Researcher: The target is a sigma factor from Actinomycetes.

Target sequence: MSAPVDEGQLRAVVPTVIGVLGRRGADFAAAEDAVQDALLEALRVWPENPPRDPRSWLTTVAWRKFLDATRAESSRR

Starting minibinder: NSLSSVVQPLARILISLMARQLRKVLKEANENAKKGKKSKKSEKKIKKILKRISRKIPEIIEIVSKNLQ

Here is the predicted structure of the unmutated complex.
Amino acid sequence: MSAPVDEGQLRAVVPTVIGVLGRRGADFAAAEDAVQDALLEALRVWPENPPRDPRSWLTTVAWRKFLDATRAESSRR
Amino acid sequence: NSLSSVVQPLARILISLMARQLRKVLKEANENAKKGKKSKKSEKKIKKILKRISRKIPEIIEIVSKNLQ
Repeated sequence: MSAPVDEGQLRAVVPTVIGVLGRRGADFAAAEDAVQDALLEALRVWPENPPRDPRSWLTTVAWRKFLDATRAESSRR
Repeated sequence: NSLSSVVQPLARILISLMARQLRKVLKEANENAKKGKKSKKSEKKIKKILKRISRKIPEIIEIVSKNLQ
């Protein structure tokens, strides 16, 4: 039986990732939104392609989602 | 790797985050209304969060439904 990701450990990753995005300049609301978008992407990807490091994966994807959202807002000028 | 064992915790965590975000904003709005500080800013914030949540719900349903089959 493969070791599923412990839900408690996974849930604890969320505030860690928000903190990382904050240190990189994202405000809290934007970081929350980015983490939610990363979790939605994880729902699509992880069942077929589980990452070796869920925390690192979520951080990378959340940062990308934050940058995409920032770029979309800028292009509305 | 069971698809159910991955999808269920991810979905629960995502839903709980969205619910927490909404509860926080509603609590702030209610506290401001009790102080007579009802504002268009609070209403706009609630509408924005609800709009973001409503966009994610159909995708969550689709993914969860696929993993029940």

Modeller: Every structure and outcome here is a computed prediction, untested by experiment.

Researcher: If we introduce I13Y/K56T/I63F into the binder, should we expect it to improve?

Modeller: No, expect a decline. Tyr13 reaches further, to target Val14 and Leu39, and Phe63 adds target Pro47. But Thr56 gives up lysine's salt bridge to target Asp37 and hydrogen bond to Gln36, which may outweigh the extra packing. The starting design remains the baseline.

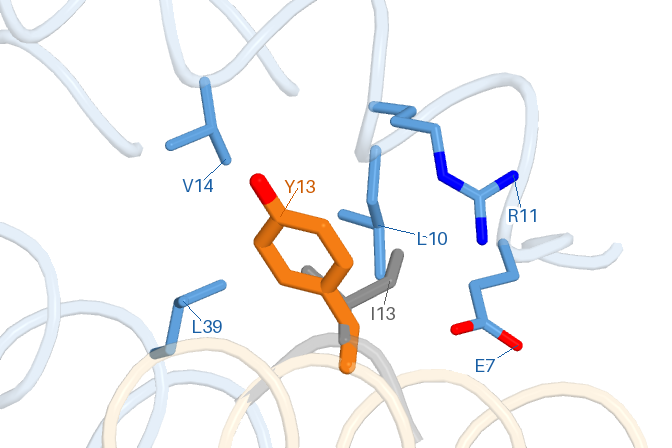
I13Y, with the old side chain gray, the new one orange, and target Glu7, Leu10, Arg11, Val14 and Leu39 blue. These views use one predicted model apiece and draw its polar contacts as dashes; the discussion ignores those that don't recur across predictions.

Researcher: Should L10Y/L14M/I60Y be avoided?

Modeller: Yes, predicted binding drops sharply, and the binder cannot be placed reliably. In the baseline, binder Leu10 nestles against target Leu10, Ala42, Leu43 and Trp46, while binder Leu14 meets target Gln36, Leu39 and Leu40. Tyrosine at position 10 may be too bulky and polar for that greasy patch.

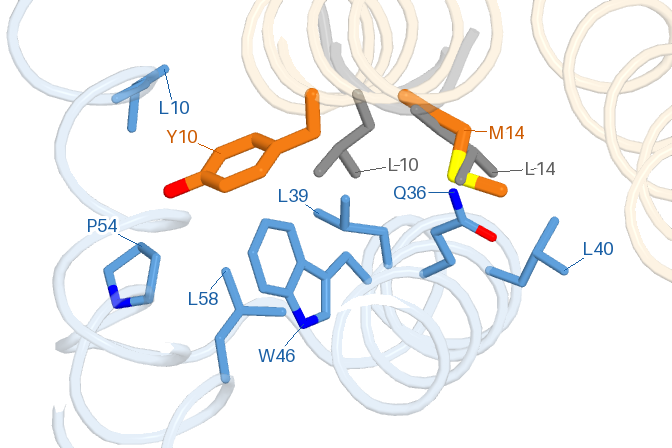
L10Y/L14M with target residues including Leu10, Leu39, Leu40 and Trp46.

Researcher: In what direction, if any, would L3F/P9R/L17D move binding?

Modeller: It is predicted to stay put, so the baseline stands. Phe3 loses target Pro47, while Arg9 hydrogen-bonds to the backbone of target Val5. Asp17 trades packing against target Val14 and Gln36 for a hydrogen bond to Gln36, close to the like-charged Glu32. Gains and losses may cancel.

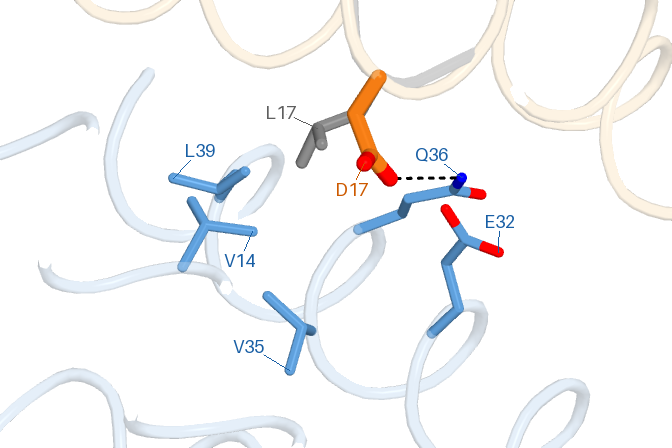
L17D with target Val14, Glu32, Val35, Gln36 and Leu39.

Researcher: Would swapping the baseline for the L3A variant improve our hit?

Modeller: Yes, an improvement is predicted, and L3A joins the baseline. Early in the first helix, alanine touches target Pro47 just as leucine does. Binder Val6 gains target Val5, while binder Lys56 loses its hydrogen bond to target Gln36. These contacts don't clearly explain the gain.

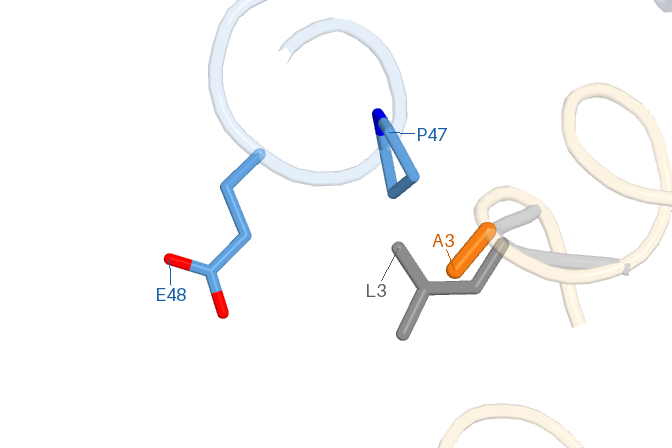
L3A with target Pro47 and Glu48.

Researcher: Would A3E/V7T/I60A hurt the binder's grip?

Modeller: Yes, it is expected to weaken binding. Glu3 lets go of target Pro47, and Thr7 only grazes target Leu43 and Pro47, where valine packs. Position 60 stays marginal. Polar side chains plausibly suit this nonpolar surface poorly.

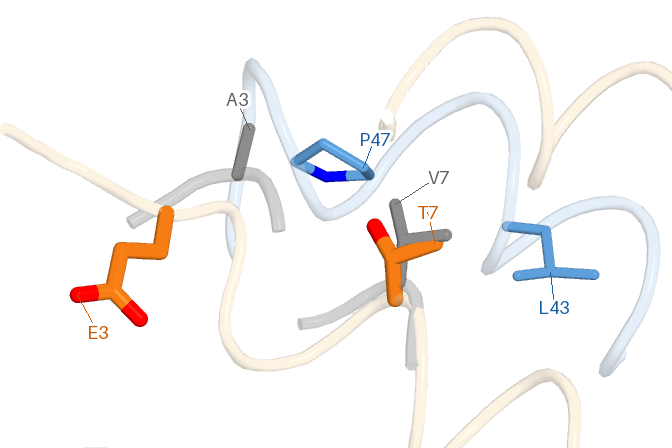
V7T/A3E with target Leu43 and Pro47.

Researcher: Should we expect V6I/P9K/L10F to improve the binder?

Modeller: No, expect a steep decline. Ile6 loses target Val5, whose backbone Lys9 now hydrogen-bonds. Phe10 keeps leucine's partners and adds target Leu39, but binder Ser16 loses its hydrogen bond to target Arg11. The ring may shift the helix, though this round doesn't isolate it.

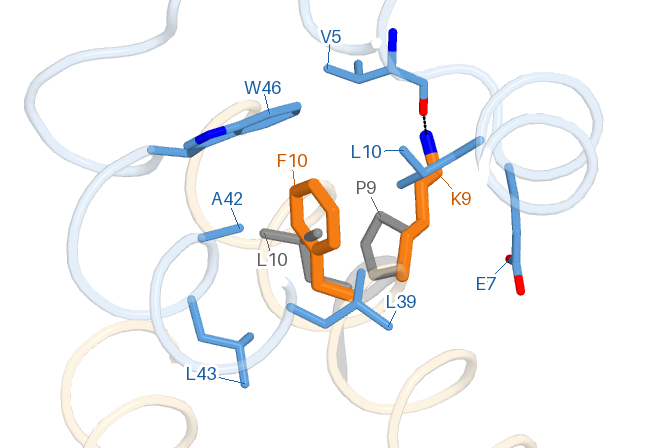
L10F/P9K with target residues including Val5, Leu39, Leu43 and Trp46.

Researcher: Should R52Q be avoided?

Modeller: Not necessarily; it is predicted to be neutral, and the baseline stays. On the second helix, Gln52 still rests against target Asp33 without arginine's salt bridge, suggesting that this charge pair contributes little.

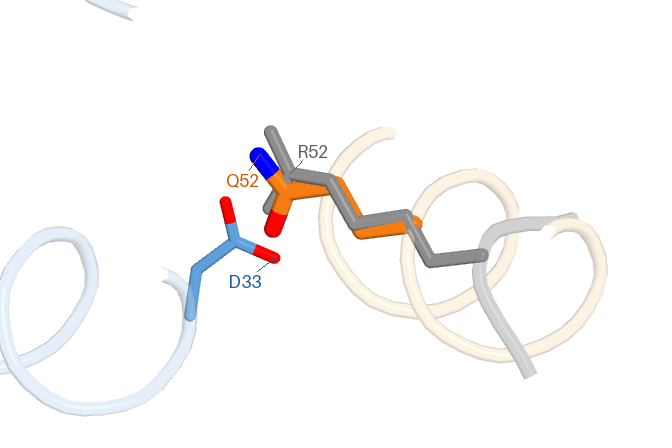
R52Q with target Asp33.

Researcher: Which way, if any, would I13V/Q21A/K47S move binding?

Modeller: Neither way, by prediction, so none is kept. Val13 holds target Leu10 and Arg11 but loses Glu7. Ala21 exchanges hydrogen bonds to target Asp33 and Gln36 for packing against Glu32. Binder position 47 has no lasting contact either way.

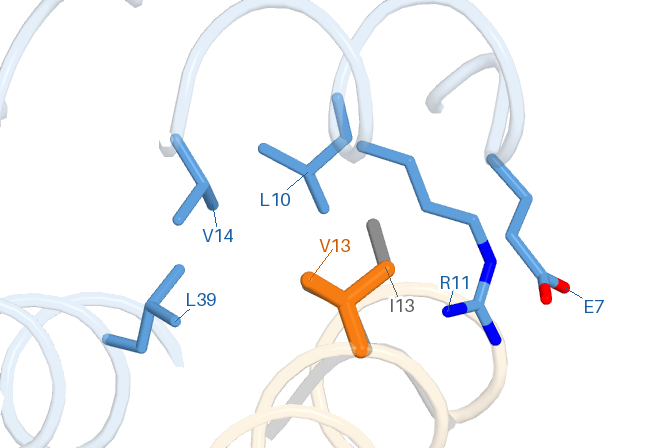
I13V with target Glu7, Leu10, Arg11, Val14 and Leu39.

Researcher: Would replacing the baseline with V6I/I13T/N67H improve our hit?

Modeller: No, it is modelled as a lateral change. Ile6 adds target Pro47, which His67 only brushes, like the asparagine it replaces. Thr13 loses target Glu7 but retains Leu10 and Arg11, so a small branched side chain seems sufficient there.

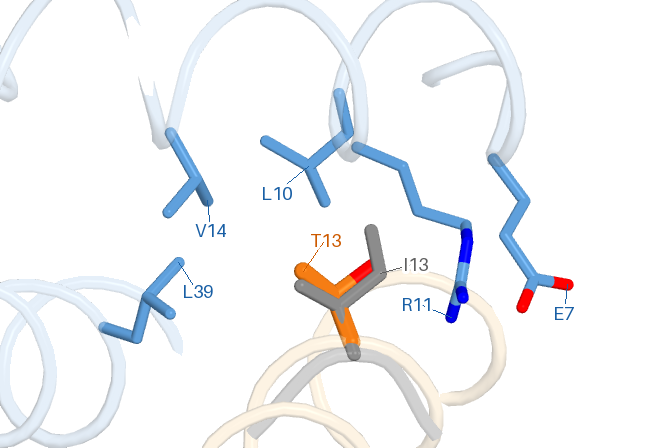
I13T with target Glu7, Leu10, Arg11, Val14 and Leu39.

Researcher: Would V6I alone hurt the grip?

Modeller: No, predicted binding holds steady, and the baseline keeps valine. Ile6 loses target Val5 but stays against Trp46, whose broad ring apparently accepts either hydrophobic side chain.

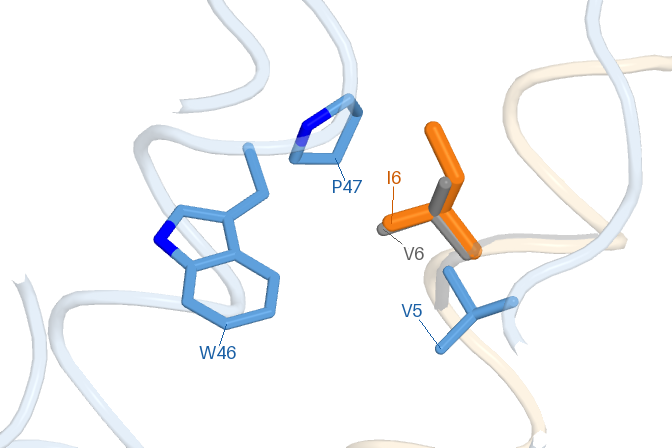
V6I with target Val5, Trp46 and Pro47.

Researcher: If we introduce L10R/L14Y/K56L, should we expect improvement?

Modeller: No, expect a large decline, with no dependable bound arrangement. Judging from the baseline, Arg10 would push a charge among target Leu43 and Trp46, Tyr14 could crowd target Leu39 and Leu40, and Leu56 cannot form a salt bridge to target Asp37.

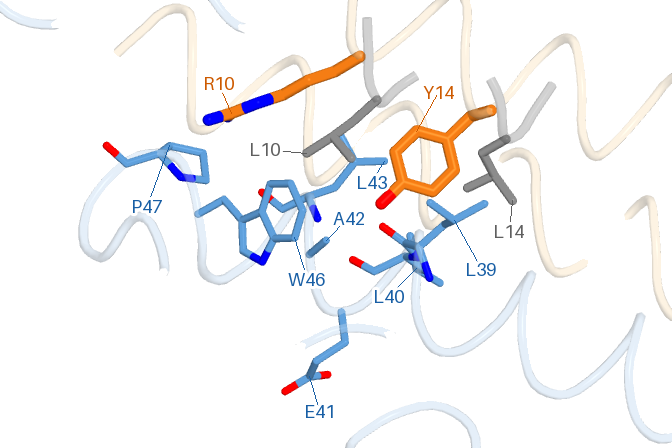
L10R/L14Y laid onto the earlier design's pose, with target residues including Leu39, Leu40, Leu43 and Trp46.

Researcher: Should I13V/L22A/K44R be avoided?

Modeller: No, it boosts predicted binding, and all three edits enter the baseline. Val13 again keeps target Leu10 and Arg11 and drops Glu7. Binder Gln21 shifts its hydrogen bonding from target Asp33 to Glu32 and the Ala29 backbone. Binder positions 22 and 44 make no stable contact before or after, so the cause may be indirect, and no single edit earns the credit.

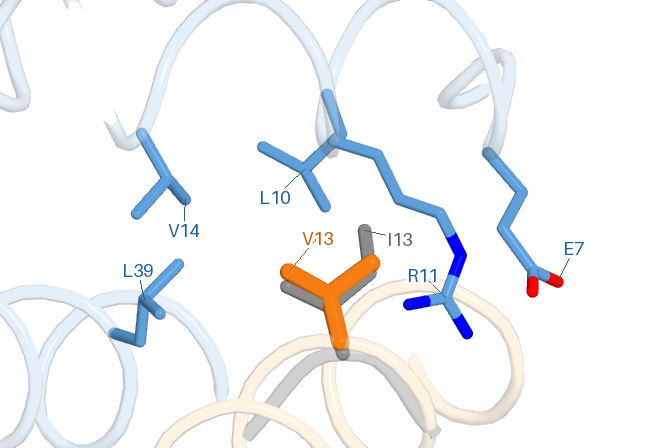
I13V with target Glu7, Leu10, Arg11, Val14 and Leu39.

Researcher: In what direction, if any, would V6I/I53Y/I60V move binding?

Modeller: Downward, in the prediction. Ile6 keeps valine's partners, Tyr53 skims target Gln36 as isoleucine does, and Val60 settles against target Leu43. Binder Gln21 returns from target Ala29 and Glu32 to Asp33, and binder Lys48 loses a salt bridge to target Glu73. Since V6I alone is neutral on the earlier baseline, the second-helix edits are likelier causes.

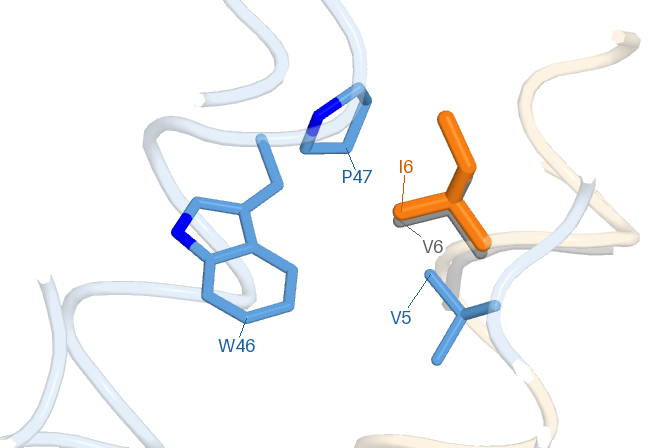
V6I with target Val5, Trp46 and Pro47.

Researcher: Would swapping the baseline for the Q21A variant improve our hit?

Modeller: No, the computed change is lateral. Alanine forfeits hydrogen bonds to target Ala29, Glu32 and Gln36 but still lies against Glu32, now joined by binder Leu17. Those bonds seem dispensable, perhaps because water can replace them.

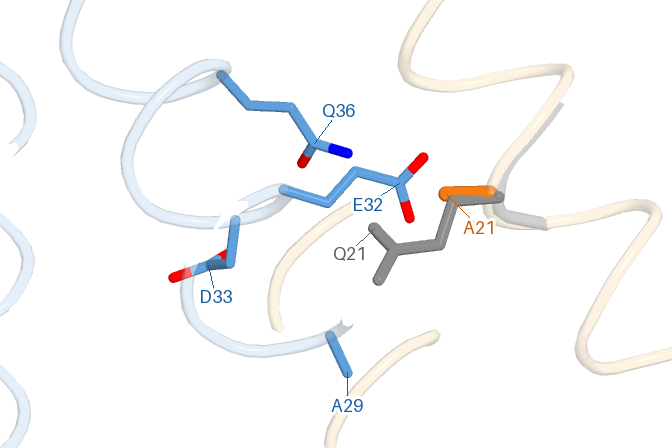
Q21A with target Ala29, Glu32, Asp33 and Gln36.

Researcher: Would P9A hurt the grip?

Modeller: No, binding is expected to hold steady, leaving the baseline unchanged. Ala9 keeps target Glu7 and loses Val5. Alanine generally suits helices better than proline, but no benefit appears here.

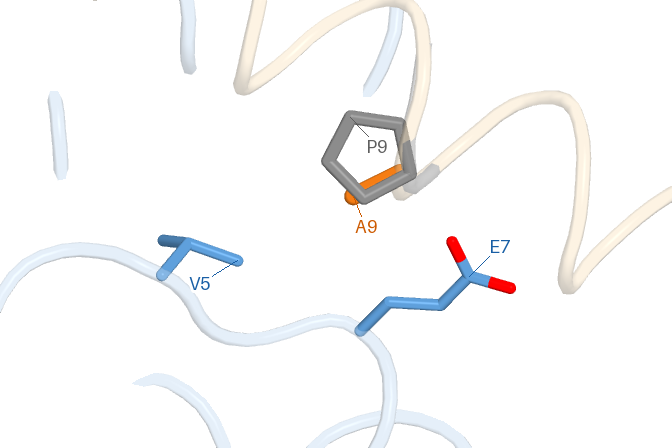
P9A with target Val5 and Glu7.

Researcher: Should we expect L14A/K24R/I63L to improve the binder?

Modeller: No, expect a severe decline. Ala14 retains target Leu39 but no longer reaches Gln36 or Leu40. Arg24 keeps the salt bridge to target Glu32 and adds Phe28, while Leu63 keeps target Leu43 and adds Arg44. A gap left at binder position 14 is the likely cause, though that edit isn't isolated.

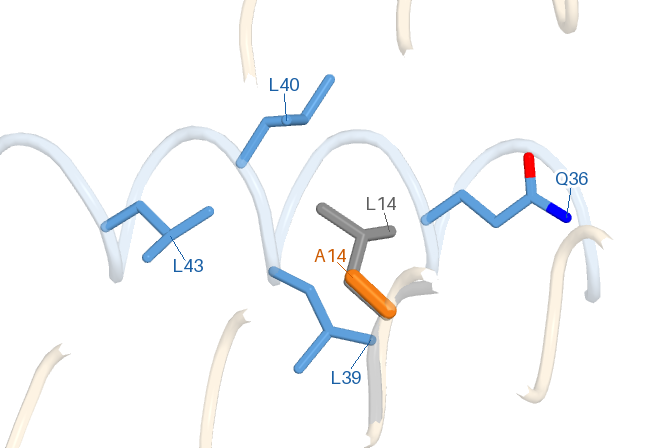
L14A with target Gln36, Leu39, Leu40 and Leu43.

Researcher: Which design comes out best?

Modeller: The one carrying L3A/I13V/L22A/K44R. It is predicted to bind far better than the start, with a confidently modelled interface.

Final sequence: NSASSVVQPLARVLISLMARQARKVLKEANENAKKGKKSKKSERKIKKILKRISRKIPEIIEIVSKNLQ

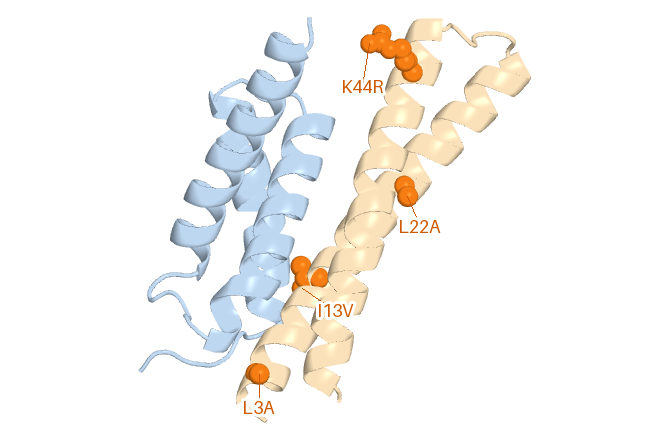
The final complex, with the target pale blue, the binder pale orange, and side chains differing from the start as orange spheres.

Researcher: What does this target want from a binder?

Modeller: The predictions favor a closely fitting hydrophobic face on the first helix. Binder Leu10 and Leu14 cover the patch around target Leu39, Leu40, Leu43 and Trp46. Every round replacing either fares far worse, though always alongside other edits, so avoid rings or charge at 10 and changes of size or shape at 14. Around them, the predictions favor valine or isoleucine at binder position 6, valine at 7, a small branched residue at 13, and alanine over leucine at 3.

On the second helix, they favor keeping binder Lys56 against target Asp33 and Asp37, and a nonpolar residue at 63 against target Leu43. Binder Arg12 and Glu59 pair with target Glu7 and Arg44, though their worth is untested. Binder positions 9, 21 and 52 tolerate change, so preserving the hydrophobic fit appears to matter more than adding polar contacts at the rim.